Substitutions in a minibinder against inosine-5'-monophosphate dehydrogenase

The target is inosine-5'-monophosphate dehydrogenase from Picrophilus torridus.

Target sequence: MVLYAEDIMHRDNRVYDPDTDCLTASKIMSDERHGYIIIGKNGKPEGIITEWDLINKVLARNINPEGIKLKDIMSTNLISVSSKTPMDRIADIMAINGIRRLLVIENGKFLGVITSRDILRFFHDYVKDVVDIASKFGIR

Starting binder sequence: QQKVETLEVEFEILKDDGDGEFEARLVVKVNGEVYDVIAADNEDDPNLEPLLRMLSLTAFVLRQ

This is the structural model for those sequences.
């Protein structure tokens, strides 16, 4: 059975305004209990910010989070896949690019987010049922 | 050096609190013996990259 991006993604297409301050962003992350938010306008992603970004770029630098906007510190190097991208390809893209989250975009429409934790969970269920790789390659 | 008769991958999630910490471990066995162990205990662990690469390869093989 092949799992695709549409089978594993979080179907959350919310984007938050780039002019949002970092204190508000931290409250959103706390209230919604997830470690990132997607930033953009008119439903179109432009950037991503994580809990680590708030720690590293704001709090550890003694910057008042009310005084700094997401657009000033967000990552704009967004990587996306289509809804029919297979899970093994998604894991490969994450590893090659050193990223832990990617977007699912289909026909210009933002559909959801996949995290490396999601990939690990699905692989755990998938790989546990198959043990012998050498048999698949014909190695005896 | 021994001829490879079997090559096995075992993947376990040892801890997963949802939005908390996780711990994951991948074990590679050759001819029933442990050859390599890759473990990651958070999303910033540098071992996450080789772990994902091994899982990607495993899933690719299983798809064939």
């Amino acid at each position: 059975m092949v799992l695709y991006a549409e089978d594993i993604m979080h179907r959350d297409n919310r984007v938050y305004d780039p002019d949002t301050d970092c204190l508000t962003a931290s409250k959103i992350m706390s209230d919604e209990r997830h470690g990132y938010i997607i930033i953009g306008k008119n439903g179109k992603p432009e950037g991503i910010i994580t809990e680590w970004d708030l720690i590293n770029k704001v709090l550890a630098r003694n910057i008042n989070p009310e005084g700094i906007k997401l657009k000033d510190i967000m990552s704009t190097n967004l990587i996306s896949v289509s809804s029919k991208t297979p899970m093994d390809r998604i894991a490969d893209i994450m590893a090659i690019n050193g990223i832990r989250r990617l977007l699912v975009i289909e026909n210009g429409k933002f559909l959801g987010v996949i995290t490396s934790r999601d990939i690990l969970r699905f692989f755990h269920d998938y790989v546990k049922d198959v043990v012998d790789i050498a048999s698949k390659f014909g190695i005896r | 050096q021994q001829k490879v008769e079997t090559l096995e991958v075992e993947f376990e999630i040892l801890k997963d609190d949802g939005d908390g910490e996780f711990e994951a471990r991948l074990v590679v066995k050759v001819n029933g013996e442990v050859y390599d162990v890759i473990a990651a205990d958070n999303e910033d662990d540098p071992n996450l990259e080789p772990l994902l690469r091994m899982l990607s390869l495993t899933a690719f093989v299983l798809r064939q």

Every structure and binding outcome here is a computed prediction, with no measurement behind it.

The first trial is A59N. Ala59, on the binder's helix, rests against the target's Asp88 and Phe123. Is predicted binding lower or higher after this substitution? Lower. The binder can no longer be placed reliably, so there are no new contacts to inspect. Asparagine is larger and more polar than alanine, and it probably fits poorly where a methyl group sat against an aromatic ring.

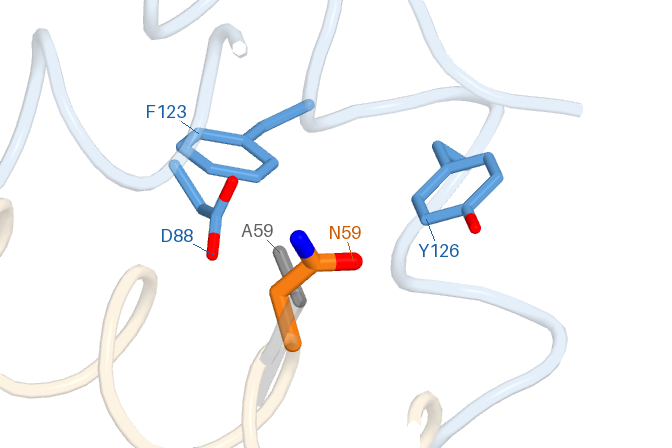
A59N beside the target's Asp88, Phe123 and Tyr126, with the old side chain gray, the new one orange and target residues blue. These views use one predicted model apiece and draw its polar contacts as dashes; a bond that most other predictions lack is treated as absent in the text.

The starting design remains the incumbent, the best so far. Its helical Ser56 hydrogen-bonds to the backbone of the target's Asp88 and lies against Ala91 and Asp92. True or false: S56A would cost the binder some predicted binding. True, binding is lost, and the modelled position of the binder becomes uncertain. Alanine lacks only the hydroxyl, which suggests that this hydrogen bond helps seat the helix.

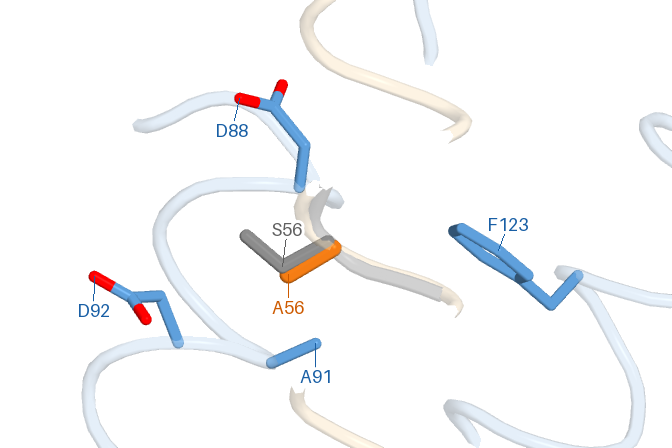
S56A with the target's Asp88, Ala91, Asp92 and Phe123.

A59R returns to the binder alanine that touches the target's Asp88 and Phe123. Suppose we claim that it would impair recognition. Is that true? It is, by prediction, and no dependable complex emerges. Arginine could in principle pair with the aspartate, but its failure alongside asparagine suggests that this spot has little room for a larger, polar side chain.

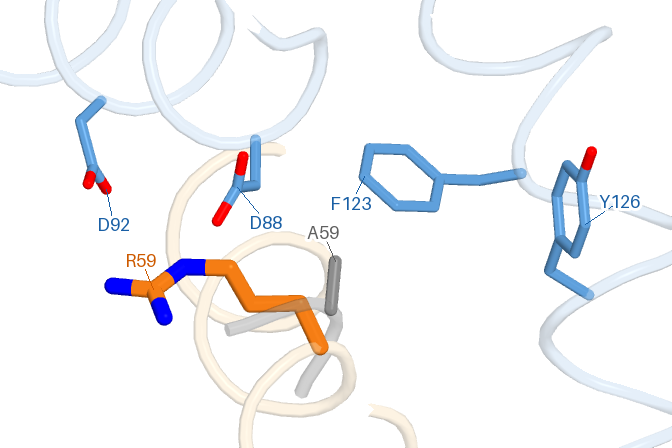
A59R with the target's Asp88, Asp92, Phe123 and Tyr126.

Glu12, on the binder's first strand, only grazes the target's His124. Does E12Q weaken the interaction? Yes, the predicted interaction weakens, and the docking becomes doubtful. So faint a contact does not explain the loss. Glutamine keeps the shape but drops the charge, which may matter near a basic stretch of the target.

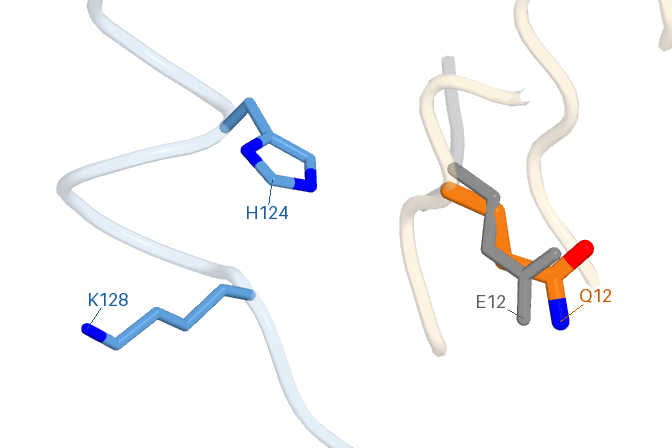
E12Q with the target's His124 and Lys128.

On the same strand, the binder's Glu8 leans on the target's Val131. Can E8L be regarded as beneficial for engaging the target? No, it is predicted to be inconsequential, and the incumbent stays. Leucine meets the target's Val130 and Asp132 instead, while the binder's Arg53 leaves the target's Ala95. One modest contact seems to have been traded for another.

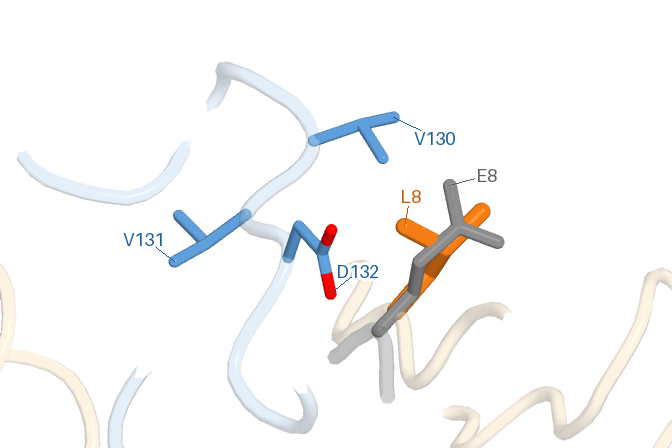
E8L with the target's Val130, Val131 and Asp132.

Glu43, in a binder loop, forms salt bridges with the target's Arg101 and Arg117, and its backbone hydrogen-bonds to Arg100. Hypothetically, would E43P make binding worse or better? Worse, the prediction says, with no trustworthy arrangement of the two chains. Proline removes a negative charge from a cluster of arginines and also restricts the backbone. Either could be responsible.

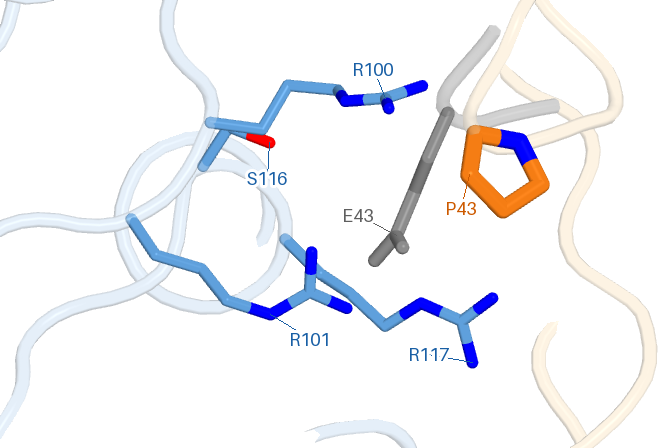
E43P with the target's Arg100, Arg101, Ser116 and Arg117.

Phe60, on the binder's helix, makes only glancing contact with the target's Asp88. Is predicted binding lower or higher after F60L? Lower, and the binder's placement is left unresolved. The target contact offers little explanation. The ring might support the binder's own fold, but that is conjecture.

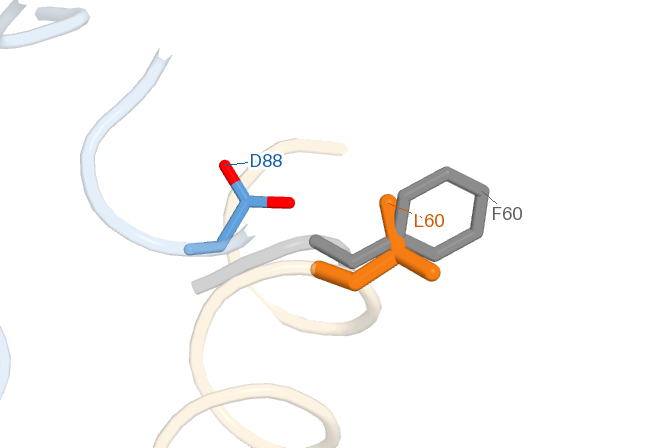
F60L with the target's Asp88.

E8V revisits the binder's strand glutamate that lies against the target's Val131. True or false: it would cost some binding. False; predicted binding is retained, with no gain to displace the incumbent. Valine touches the target's Val130, and the binder's Leu62 moves from the target's Tyr126 to Val131. With glutamate, leucine and valine performing alike, position 8 appears to care little about charge or branching.

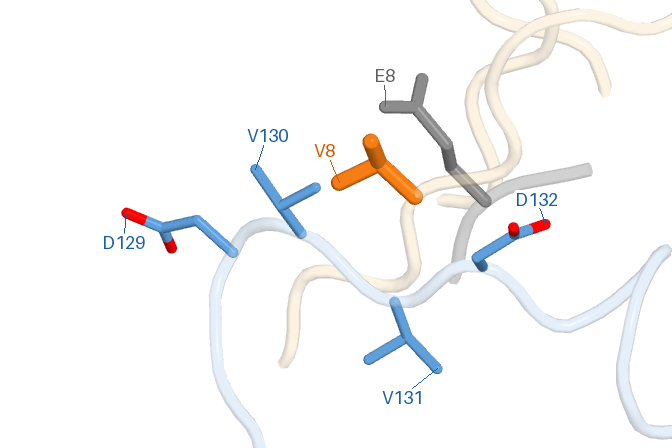
E8V with the target's Asp129, Val130, Val131 and Asp132.

Glu5, in a loop near the binder's amino terminus, brushes the target's Ala134 and Arg140. Someone says that E5D would impair recognition. True? Not true; predicted recognition stays steady, and the incumbent stands. The shorter aspartate has no lasting contact with the target, so the original touch probably contributed little.

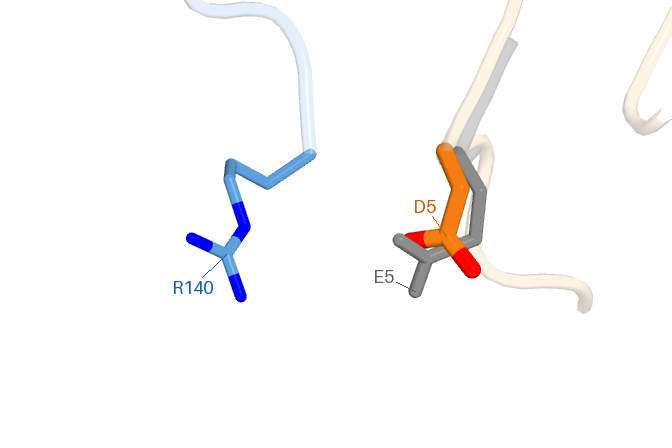
E5D with the target's Arg140.

Leu55, on the binder's helix, sits against the target's Phe123. Does L55I weaken the interaction? No, the predicted interaction tightens greatly, and this design becomes the incumbent. Isoleucine still meets Phe123, but its neighbours adjust. The binder's Thr58 shifts from the target's Val127 to Phe123, its Ala59 leaves Phe123, and its Phe60 settles against the target's Asp88. Leucine and isoleucine are isomers, so the gain likely comes from shape: branching closer to the backbone may seat the helix better on this hydrophobic surface.

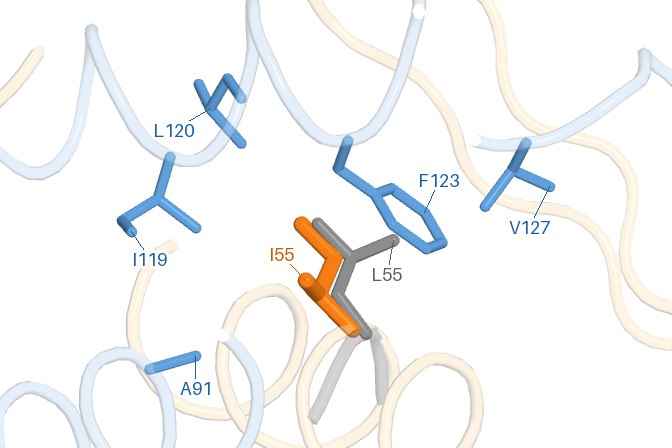
L55I with the target's Ala91, Ile119, Leu120, Phe123 and Val127.

In the incumbent, now carrying L55I, Val9 on the first strand makes a backbone-to-backbone hydrogen bond with the target's Val131. Can V9T be regarded as beneficial? No, it is predicted to be strongly detrimental. Threonine only skims the target's Val127 and Val131, and the bond is gone, although the binder's Leu62 gains contact with the target's Val130. Threonine has nearly valine's shape, so the likely trouble is a hydroxyl among nonpolar neighbours, which could unsettle the strand.

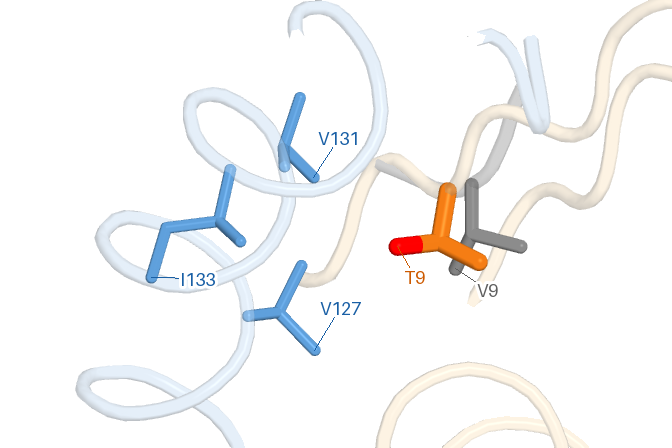
V9T with the target's Val127, Val131 and Ile133.

Further along that strand, the binder's Phe11 nestles against the target's Leu120, Phe123 and His124, and shares a backbone hydrogen bond with Asp129. Would F11L make the binder worse or better? Far worse, as modelled. Leucine reaches the same side chains but loses the backbone bond, and a salt bridge between the binder's Asp44 and the target's Arg100 does not compensate. Touching the same residues need not mean filling the same space, and the broad, flat ring probably covers this patch more completely.

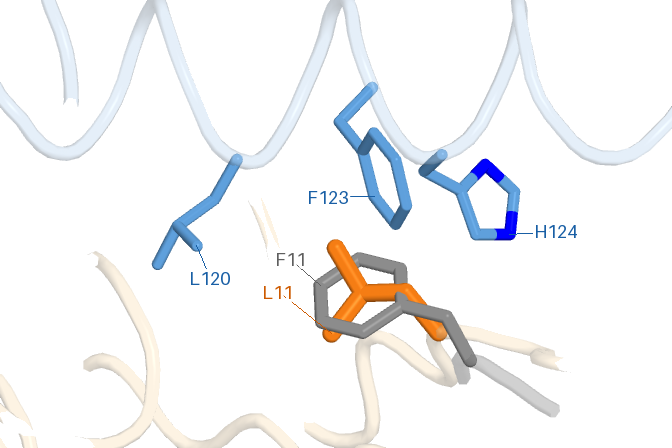
F11L with the target's Leu120, Phe123 and His124.

E43S alters the binder's loop glutamate, which still bridges to the target's Arg101 and Arg117 and bonds through its backbone to Arg100. Is predicted binding lower or higher? Much lower. Serine keeps no steady hold on the target, and the binder's Asp16 and Leu48 let go of the target's Arg117 and Arg100, respectively. The binder's Asp41 picks up Arg117, and its Val9 and Leu26 find the target's Val127 and Phe123, to no avail. Serine and proline both fare poorly here, which points to the missing carboxylate as a shared cause.

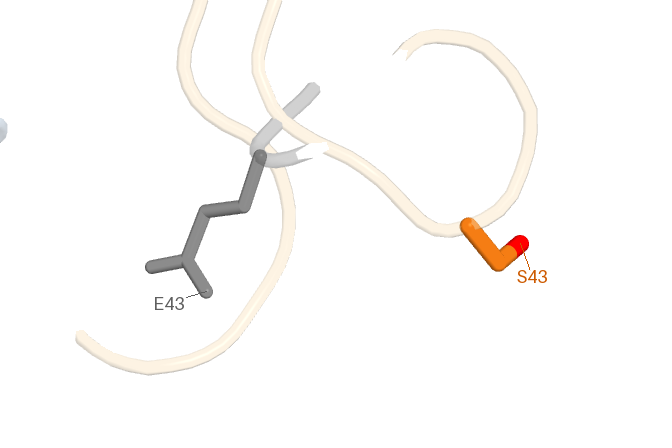
E43S, with the old binder laid onto the new pose and no target residue close enough to be drawn.

Ile13, on the binder's first strand, contacts the target's Arg121 and His124. True or false: I13V would cost some binding. True, predicted binding falls. Valine keeps only His124. The binder's Gly18 loses its backbone hydrogen bonds to the target's Arg117 and Arg121, and its Glu43 parts from Arg117, which bonds to the backbone of binder Glu21 instead. Isoleucine's extra carbon may help hold the nearby loop against these arginines.

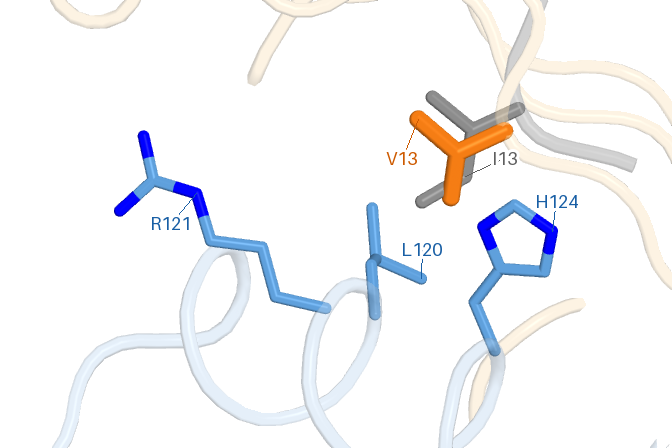
I13V with the target's Leu120, Arg121 and His124.

E5R reverses the charge of the binder's loop residue Glu5, which in the incumbent just reaches the target's Ala134. Is it true that this would impair recognition? Not true; predicted recognition holds steady, and the incumbent is kept. Arginine makes only faint contact with the target's Ala134 and Arg140. Since aspartate was also neutral, this position probably lies too far out for its charge to count.

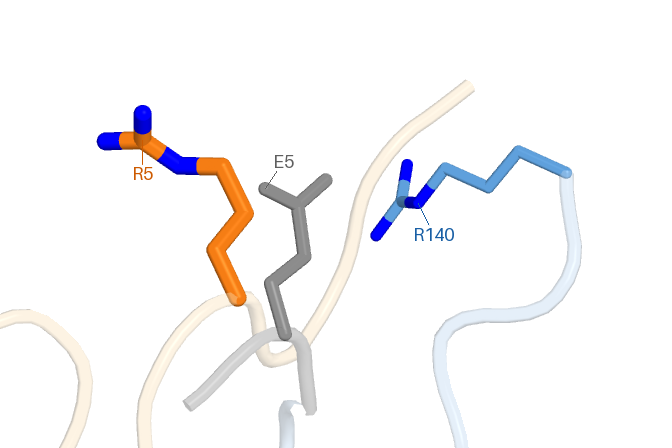
E5R with the target's Arg140.

Leu51, on the binder's helix, presses against the target's Leu120. Does L51W weaken the interaction? Yes, it does in the prediction. Tryptophan touches the target's Ser116 as well as Leu120, and the whole binder shifts. Its Val9, Phe22 and Ala39 gain contact with the target's Val127, Arg121 and Leu120, respectively, but its Ile13 leaves Arg121, and its Asp16 and Glu43 lose their salt bridges to Arg117. The bulky ring seems to lever the binder into a less favorable position.

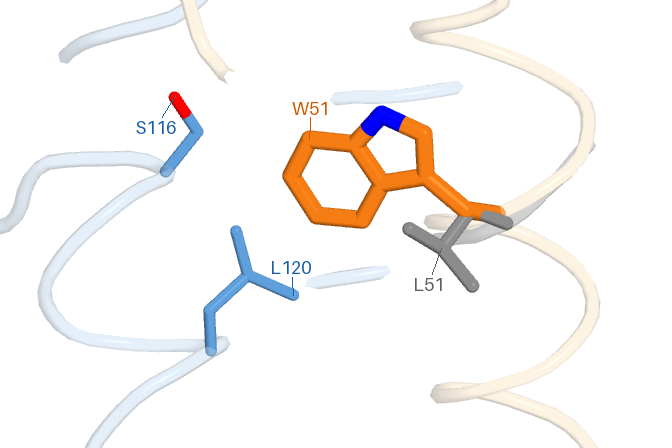
L51W with the target's Ser116 and Leu120.

Glu49, near the start of the binder's helix, is only lightly in touch with the target's Ala95. Can E49D be regarded as beneficial? Yes, it is predicted to be beneficial, and it joins L55I in the incumbent. Aspartate rests against Ala95 and forms a salt bridge with the target's Arg100, probably because the shorter side chain places the charge better. The binder's Val9, Phe22 and Leu26 also gain contact with the target's Val127, Arg121 and Phe123, respectively. Meanwhile its Ile13 leaves Arg121, its Asp16 leaves Arg117, and its Glu43 loses the backbone bond to Arg100, so those contacts appear individually dispensable.

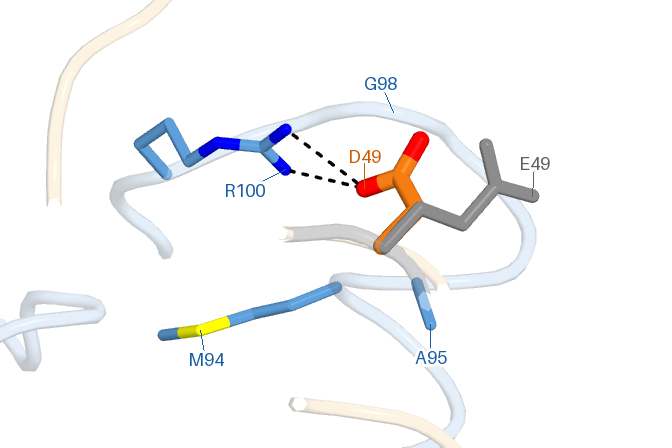
E49D with the target's Met94, Ala95, Gly98 and Arg100.

The best design overall is L55I+E49D, predicted to bind far better than the starting design, with a confidently modelled interface.

Final binder sequence: QQKVETLEVEFEILKDDGDGEFEARLVVKVNGEVYDVIAADNEDDPNLDPLLRMISLTAFVLRQ

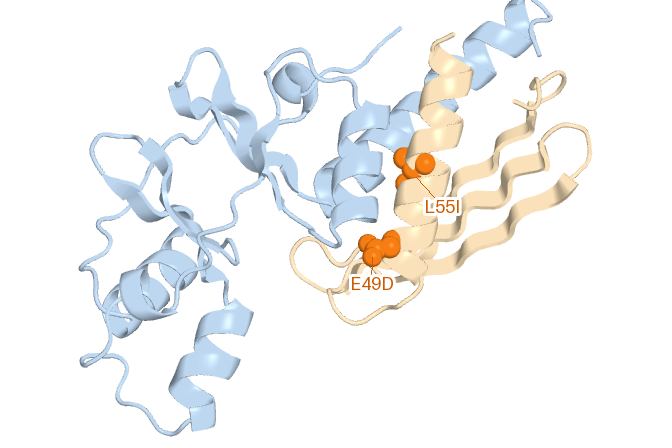
The whole final complex, with the target pale blue, the binder pale orange and the side chains changed by L55I+E49D as orange spheres.

What, then, does this target want from a binder? The predictions favor closely fitted hydrophobic side chains over its Leu120, Phe123, His124 and Val127. On the binder, that means isoleucine at 55, phenylalanine at 11, valine at 9, isoleucine at 13 and leucine at 51. Where the binder's helix passes the target's Asp88, they favor a serine hydroxyl at 56, a small alanine at 59 and, for less clear reasons, phenylalanine at 60.

They also favor acidic residues facing the target's arginines: binder Glu43 for Arg101 and Asp49 for Arg100. The binder's Asp16, Asp19 and Asp41 pair with the target's Arg121, Arg33 and Arg117, respectively, though no trial tests them. Binder Glu12 is worth keeping despite its slight contact, whereas positions 5 and 8 tolerate the substitutions tried.

The changes to avoid in the binder, by these predictions, are smaller side chains at 11 and 13, a polar one at 9, larger ones at 51 and 59, and loss of the hydroxyl at 56 or the charge at 43.